The starting design was an 81-residue helical minibinder against a dual specificity protein phosphatase family protein from Haloferacales.

Target sequence: MTPIRDELYVGDIQHAARHENYERAGIDTVLSLAHADPDRPYPESVRVERVPLLDGPQNDLADTRHAVETLRDRLTAGETVFVHCSAGASRSVGVAAAGLALREGTETTVRDALDEIADRHPQSHPHPAIVDHVERAVADLRSE

Starting binder sequence: NISLKDFLKMSEEEQKKYLKEFLKEKLKKQLKIESDEELDKELDEVLDEVIESAKDYLGSNFEENIFDLIIYRIRKAREKQ

Folding the sequences together gives this model.
């Protein structure tokens, strides 16, 4: 599980199954982008938000936007959030980058946030379709 | 574990057999299926579509992504019943 900021972590579904990860980081909310469940239930003390996505072009943009909006809202509430997918390389990275961009203001692009995540999280390999959808989600949410 | 490149070199029948055998125990747990026969029945409904869709997911996380895709397709098939 990779700390991107004090309040934001990204990782894979195996990280999500380890209760010690939640305790060490003080995780308030887990945002799952996987269709699969982790091998162990999430801790009872953690808010669980589920927005299942596929790692590719087939997602409804509204679902990707909902994932980004959910992350933004939890971060704005002052929570520490763990965002995970199955491999921790694409969906979680893309959604985390979008959440950071929205928090930084209109000058920060999703690409800027992806670069920050890649510096800390070397397994980052977001699918181009995921990047396209989160860029669109940020644009939509900024225009509200 | 195999790469997407190695997987695509297989025949369709080999691809289906690989996915069934490699993912069997995890799929049974996730889908709450107890028998191999019951799992094979549900997989047979979706694997053609899964394999066709997998060709569009060109990336380093093939096995994790195909597992999620299978879960998604089976859940969607169950919703239409």
């Amino acid at each position: 599980m990779t700390p991107i900021r004090d309040e934001l972590y990204v990782g894979d579904i195996q990280h999500a199954a380890r209760h010690e990860n939640y305790e060490r980081a003080g995780i308030d909310t887990v945002l799952s982008l996987a269709h699969a469940d982790p091998d162990r239930p999430y801790p009872e003390s953690v808010r669980v938000e589920r927005v299942p996505l596929l790692d590719g072009p087939q997602n409804d943009l509204a679902d990707t936007r909902h994932a980004v909006e959910t992350l933004r809202d939890r971060l704005t509430a002052g929570e520490t959030v763990f965002v995970h997918c199955s491999a921790g390389a694409s969906r979680s990275v893309g959604v985390a980058a979008a959440g950071l961009a929205l928090r930084e203001g209109t000058e920060t692009t999703v690409r800027d946030a992806l670069d920050e995540i890649a510096d800390r999280h070397p397994q980052s390999h977001p699918h181009p379709a995921i990047v396209d959808h989160v860029e669109r989600a940020v644009a939509d949410l900024r225009s509200e | 574990n195999i790469s997407l490149k190695d997987f695509l070199k297989m025949s369709e029948e080999e691809q289906k057999k690989y996915l069934k055998e490699f993912l069997k125990e995890k799929l049974k747990k996730q889908l709450k299926i107890e028998s191999d026969e019951e799992l094979d029945k549900e997989l047979d409904e979706v694997l053609d579509e899964v394999i066709e869709s997998a060709k569009d997911y060109l990336g380093s996380n093939f096995e994790e992504n195909i597992f999620d895709l299978i879960i998604y397709r089976i859940r969607k098939a169950r919703e239409k019943q």

Helix 4 of the binder lay against a site made mostly of loops. At its centre, Asp68 formed a salt bridge with target Arg91 and hydrogen bonds to target Ser86 and the backbone of target His35 and Ala36. Asn65 hydrogen-bonded to target Asp55 and Arg91, while Phe67, Leu69, Ile71 and Tyr72 covered target His35, Ala36 and Leu54. From helix 2, Gln30 reached target Ala36 and Asp37, and Tyr57, in the loop before helix 4, rested on target Asp55 and Pro57.

All structures and binding outcomes here were computed, not measured. Each variant was compared with the template, the best design up to that point. Residues belong to the binder unless marked as the target's.

## Variant 1

Q30M+N61D+L69I was predicted to weaken binding. Met30 could not keep glutamine's hydrogen bond to the backbone of target Asp37, and Asp61 and Ile69 only grazed target Ala87 and Leu54, respectively. Asn65 also lost its hold on target Asp55. Several small losses may have added up.

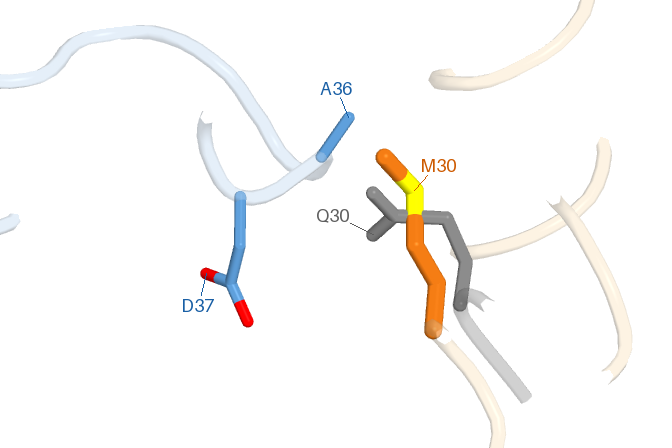
Q30M beside target Ala36 and Asp37, with the old side chain gray, the new one orange and target residues blue. Dashes in these pictures mark polar contacts in a single prediction; the description keeps to bonds found in a majority of the models.

## Variant 2

The helix 4 substitutions Y72H+R73H+R75K were predicted to be neutral. His72 still offered a ring to target His35 and Leu54, and Lys75 kept the hydrogen bond to the backbone of target His35. Position 73 had no lasting contact either way. The starting design remained the template.

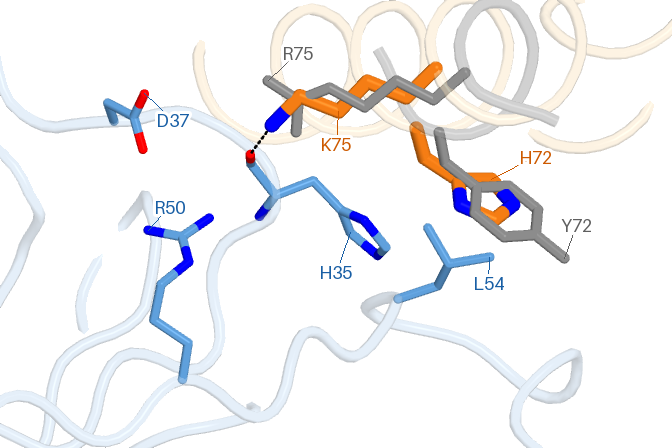
Y72H and R75K with target His35, Asp37, Arg50 and Leu54.

## Variant 3

Predicted affinity was lower with Q30F+D56N. Asn56, in helix 3, gained contact with target Pro57 and a hydrogen bond from its backbone to target His127. Phe30 stayed against target Ala36 and Asp37 but lost glutamine's hydrogen bond. A bulky ring may fit poorly beside that acidic residue, though neither substitution was tested alone.

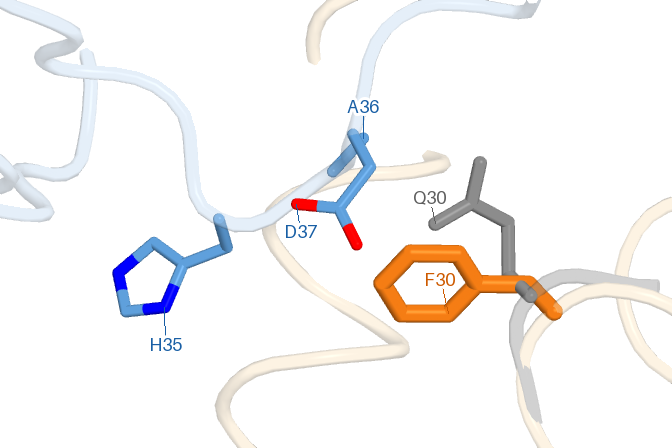
Q30F with target His35, Ala36 and Asp37.

## Variant 4

S53D+D56F+A77Y was predicted to strengthen binding and became the template. Where Asp56 had only brushed target His127, Phe56 bonded to it through its backbone and lay on target Pro57. Aromatic rings pair well with proline, making this a plausible but unisolated source of the gain. Asp53 remained at the fringe of target Gln58, and Tyr77 made no stable contact.

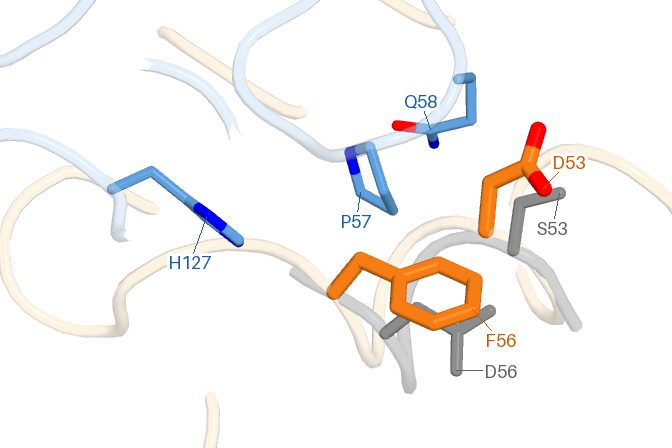
D56F and S53D with target Pro57, Gln58 and His127.

## Variant 5

Y57S+I71Q+Y72F was predicted to destabilize the complex. The short Ser57 no longer reached target Asp55. Gln71 and Phe72 kept their predecessors' partners, but Asp68 lost contact with target Ala34, and Arg75 lost a salt bridge to target Asp37. Polar glutamine may cover target His35 and Ala36 less well than isoleucine.

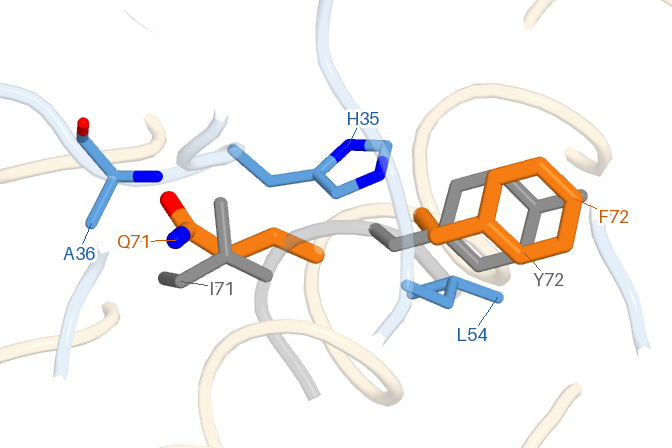
I71Q and Y72F with target His35, Ala36 and Leu54.

## Variant 6

Introducing two charges with Y57R+Y72E was predicted to be deleterious. Arg57 gained a hydrogen bond to the backbone of target Asp55, but Phe56 lost its bond to target His127 and Ile71 left target Ala36. Glu72 stayed against target His35 and Leu54, where shielding a carboxylate from water beside a leucine was probably costly.

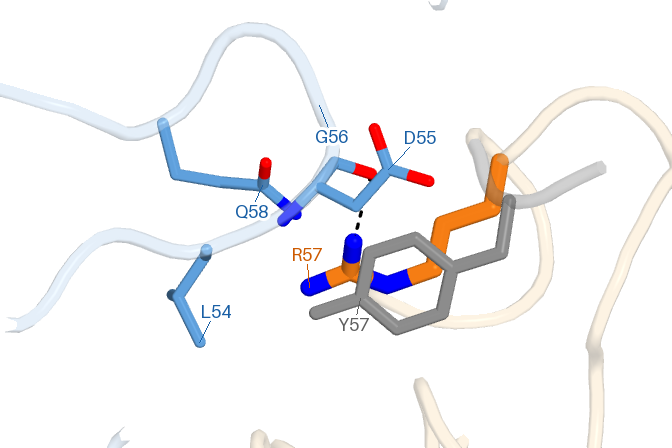
Y57R with target Leu54, Asp55, Gly56 and Gln58.

## Variant 7

Q30N+S60A left predicted affinity about the same and was not carried forward. Asn30, a shorter amide, reproduced glutamine's contacts with target Ala36 and Asp37, including the hydrogen bond. Ser60 had only skimmed target His125, so alanine apparently had little to lose.

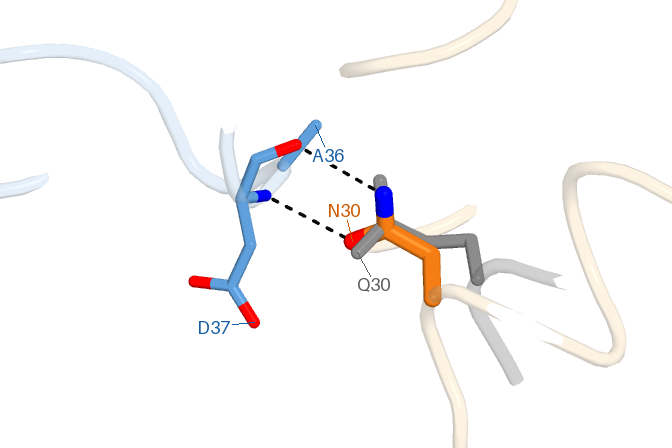
Q30N with target Ala36 and Asp37.

## Variant 8

With E64L+I71V+Y72N, predicted affinity was lower. Leu64 still met target Ser86 and Ala87, while the smaller Val71 kept target His35 but lost target Ala36. New hydrogen bonds joined Asn72 to target His35 and Gln30 to target Asp37. They may not have made up for the reduced nonpolar bulk at positions 71 and 72.

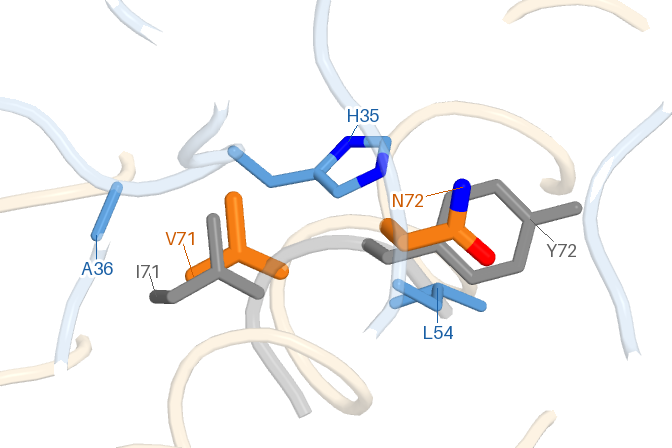
Y72N and I71V with target His35, Ala36 and Leu54.

## Variant 9

Q30L+F56W+N61G was predicted to be neutral, and the template stood. Trp56 kept phenylalanine's contacts with target Pro57 and His127, while Gly61 scarcely reached target Ala87. Leu30 and Arg75 lost polar links to target Asp37, Asn65 its bond to target Asp55, and Phe67 its contact with target Ala36. The contacts do not explain why these losses were tolerated.

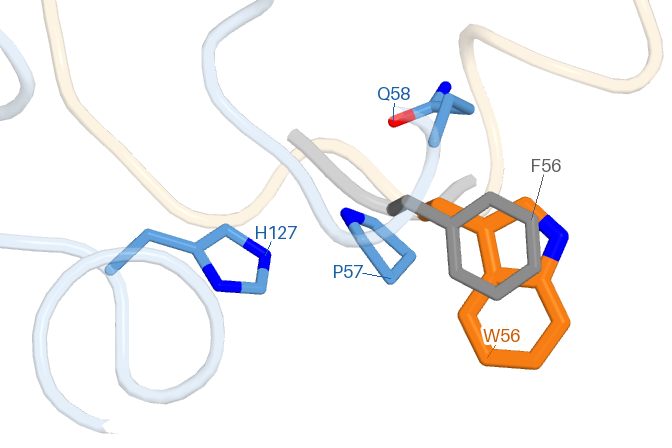
F56W with target Pro57, Gln58 and His127.

## Variant 10

Y57R+N65Q+L69S was predicted to weaken binding. Asn65 had bridged target Asp55 and Arg91, whereas the longer Gln65 bonded only to the aspartate. Arg57 and Ser69 made little contact with target Asp55 and Leu54, respectively, and Asp68 lost its bond to target Ser86. Both the central polar network and its nonpolar border seem to have suffered.

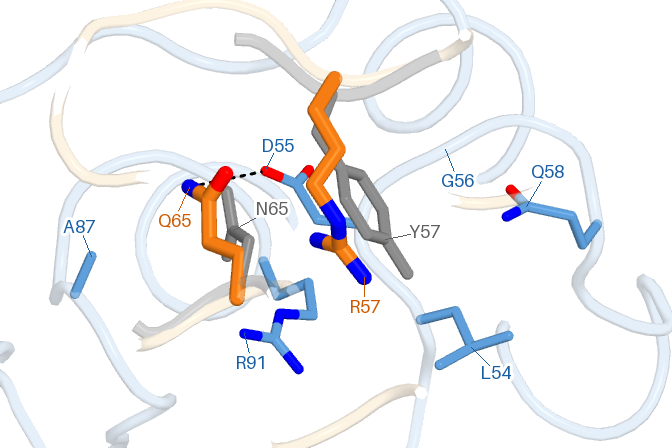
Y57R and N65Q with target Leu54, Asp55, Ala87 and Arg91.

## Variant 11

Predicted affinity was essentially unchanged by Y57N+Y72Q, which was not kept. Asn57 met target Pro57 and Gln58 in place of target Asp55, while Phe56 lost target Pro57 and His127, so gains and losses may have cancelled. Gln72 still covered target His35 and Leu54, suggesting that a ring was not essential there.

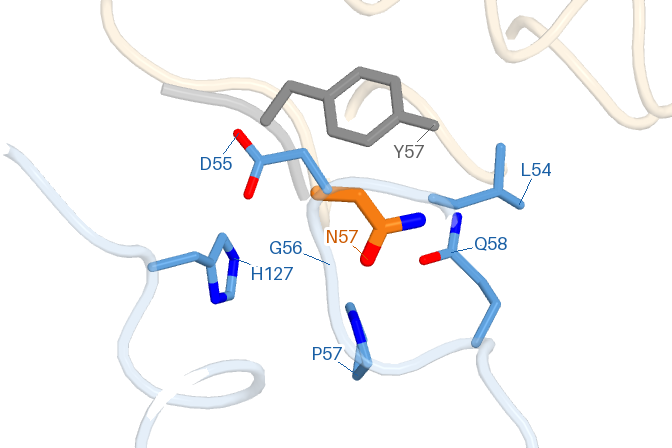
Y57N with target Asp55, Pro57, Gln58 and His127.

## Variant 12

The loop substitutions Y57L+S60F were predicted to stabilize the complex, and both entered the template. Phe60 settled against target His125, which serine had hardly reached, while Leu57 gave up most of tyrosine's contact with target Asp55. The new ring contact is the likelier explanation, although the two effects were not separated.

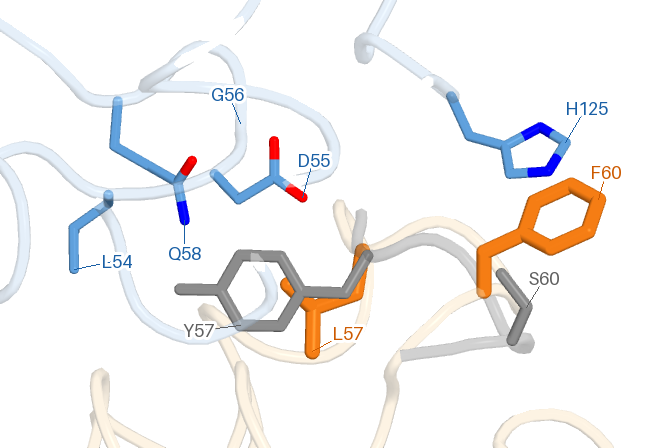
Y57L and S60F with target Asp55, Gln58 and His125.

## Variant 13

L31Q+L58N was predicted to be deleterious. Leu58 had simply leaned on target His127. Asn58 kept that contact and added hydrogen bonds to target Asp55, including one between backbones, and to the backbone of target His125. However, Gln30 no longer nestled against target Ala36 and Asp37, nor Phe56 against target Gln58. Position 31 had no persistent target contact, so any harm from glutamine was probably indirect, perhaps through unsettling helix 2.

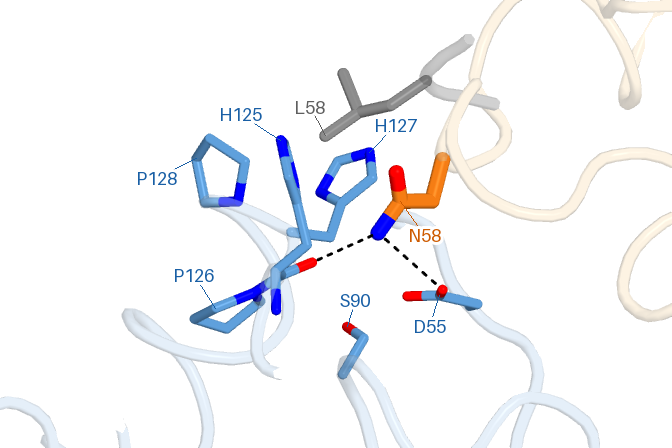
L58N with target Asp55, Ser90, His125 and His127.

## Variant 14

L58N+N61G gave higher predicted affinity and became the template. Asn58 made the same bonds as in the previous variant, this time with Gln30 undisturbed. Gly61 largely withdrew from target Ala87, while Phe60 gained target Ala89, possibly because glycine let the loop adjust. The two Asn58 variants suggest that L31Q was costly, that N61G helped, or both.

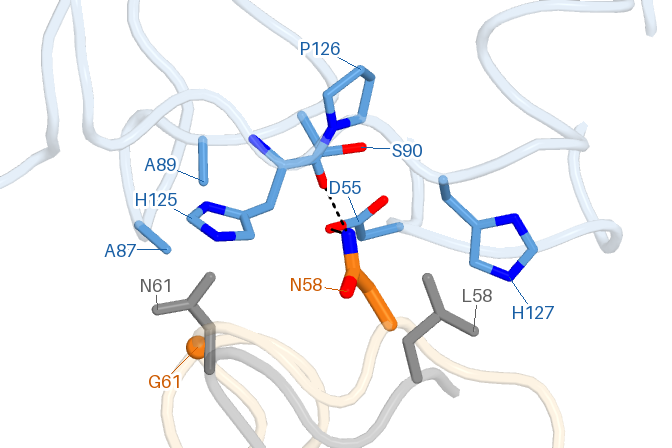
L58N and N61G with target Asp55, Ala87, Ala89, His125 and His127.

## Variant 15

L57M+R75I made little difference to predicted affinity and was not adopted. Met57 stayed peripheral, and Ile75 could not keep arginine's bond to the backbone of target His35. Asn58 also lost its hydrogen bonds to target Asp55. A new bond from Asp68 to target His35 may have partly compensated.

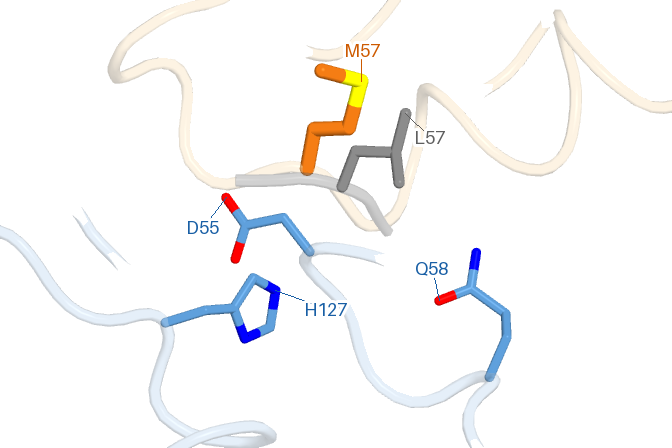
L57M with target Asp55, Gln58 and His127.

## Variant 16

K29R+F60M+I71H was predicted to destabilize the complex severely. The binder shifted on the target: Met60 lost phenylalanine's contacts with target Ala89 and His125, His71 lay against target His35 and Ala36, and Arg29 had no stable partner. Asp53 and Phe56 lost their backbone bonds to target Gln58 and His127. New contacts, including a salt bridge from Lys26 to target Asp39, apparently could not offset this. No single substitution can be blamed for the shift.

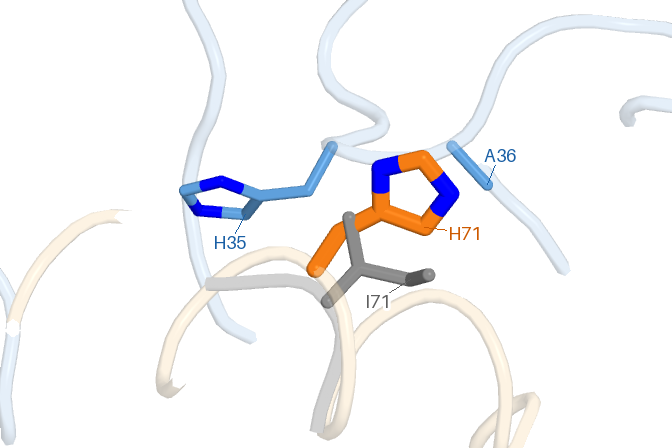
I71H with target His35 and Ala36.

## Variant 17

Q30N+F56D+F60Y was predicted to be neutral, leaving the template unchanged. Asn30 kept the bond to the backbone of target Asp37, and Tyr60 kept a ring on target Ala89 and His125. Asp56, the original residue, now held target Pro57 and His127 as phenylalanine had, suggesting that the remodelled loop could support these contacts without a ring at position 56.

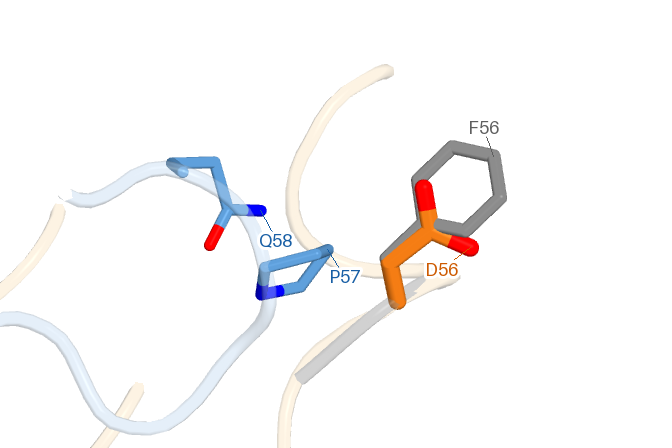
F56D with target Pro57 and Gln58.

## Variant 18

N58K+F60M was predicted to weaken binding. Lys58 lay along target His127 and Pro128 but made none of asparagine's hydrogen bonds. Met60 kept target His125 but lost target Ala89, and Asp53 lost its backbone bond to target Gln58. Flexible chains were probably poor replacements for a compact amide and a flat ring.

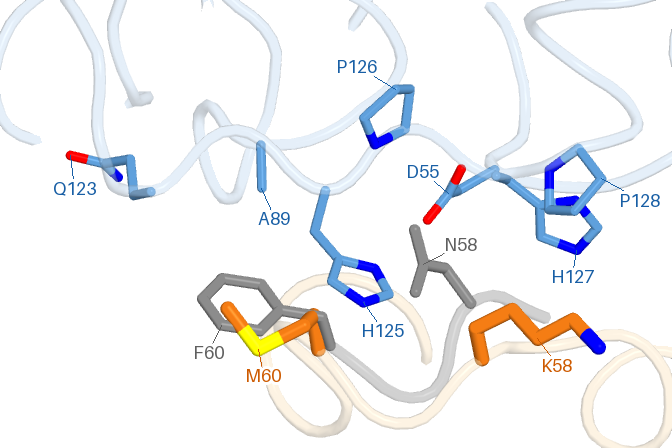
N58K and F60M with target Asp55, Ala89, His125, His127 and Pro128.

## The final design

Variant 14 was the best overall, with predicted affinity far higher than at the start and a confidently modelled interface. It carried S53D+D56F+Y57L+L58N+S60F+N61G+A77Y.

Final binder sequence: NISLKDFLKMSEEEQKKYLKEFLKEKLKKQLKIESDEELDKELDEVLDEVIEDAKFLNGFGFEENIFDLIIYRIRKYREKQ

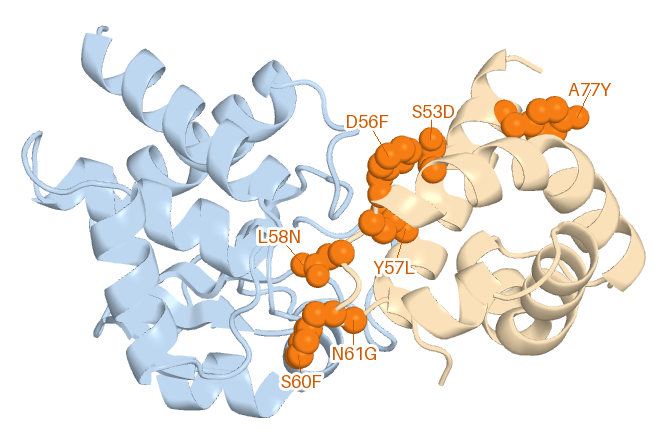
The final complex, with the target pale blue, the binder pale orange and side chains that differ from the start as orange spheres.

## What the target wants

The predictions favored a polar centre on helix 4 with a nonpolar border. Asp68, never varied, engaged target Arg91, Ser86 and the backbone of target His35 and Ala36, while the short amide of Asn65 bridged target Asp55 and Arg91. Leu69 and Ile71 covered target Leu54 and His35. Every variant that changed Asn65, Leu69 or Ile71 had lower predicted affinity, though always alongside other substitutions.

The predicted gains centred on helix 3 and the following loop. They favored an aromatic ring at position 60 against target His125 and Ala89, and Asn58, paired with Gly61, bonding to target Asp55 and His125. Position 56 met target Pro57 and His127 with several side chains. Gln or Asn suited position 30, Tyr, His or Gln was accepted at 72, and position 75 was tolerant.

With the same caution about combined substitutions, the predictions argued against Met or Phe at 30, Gln at 31, Arg or Ser at 57, Lys at 58, Met at 60 and Glu at 72. They also discouraged trading established packing for extra hydrogen bonds.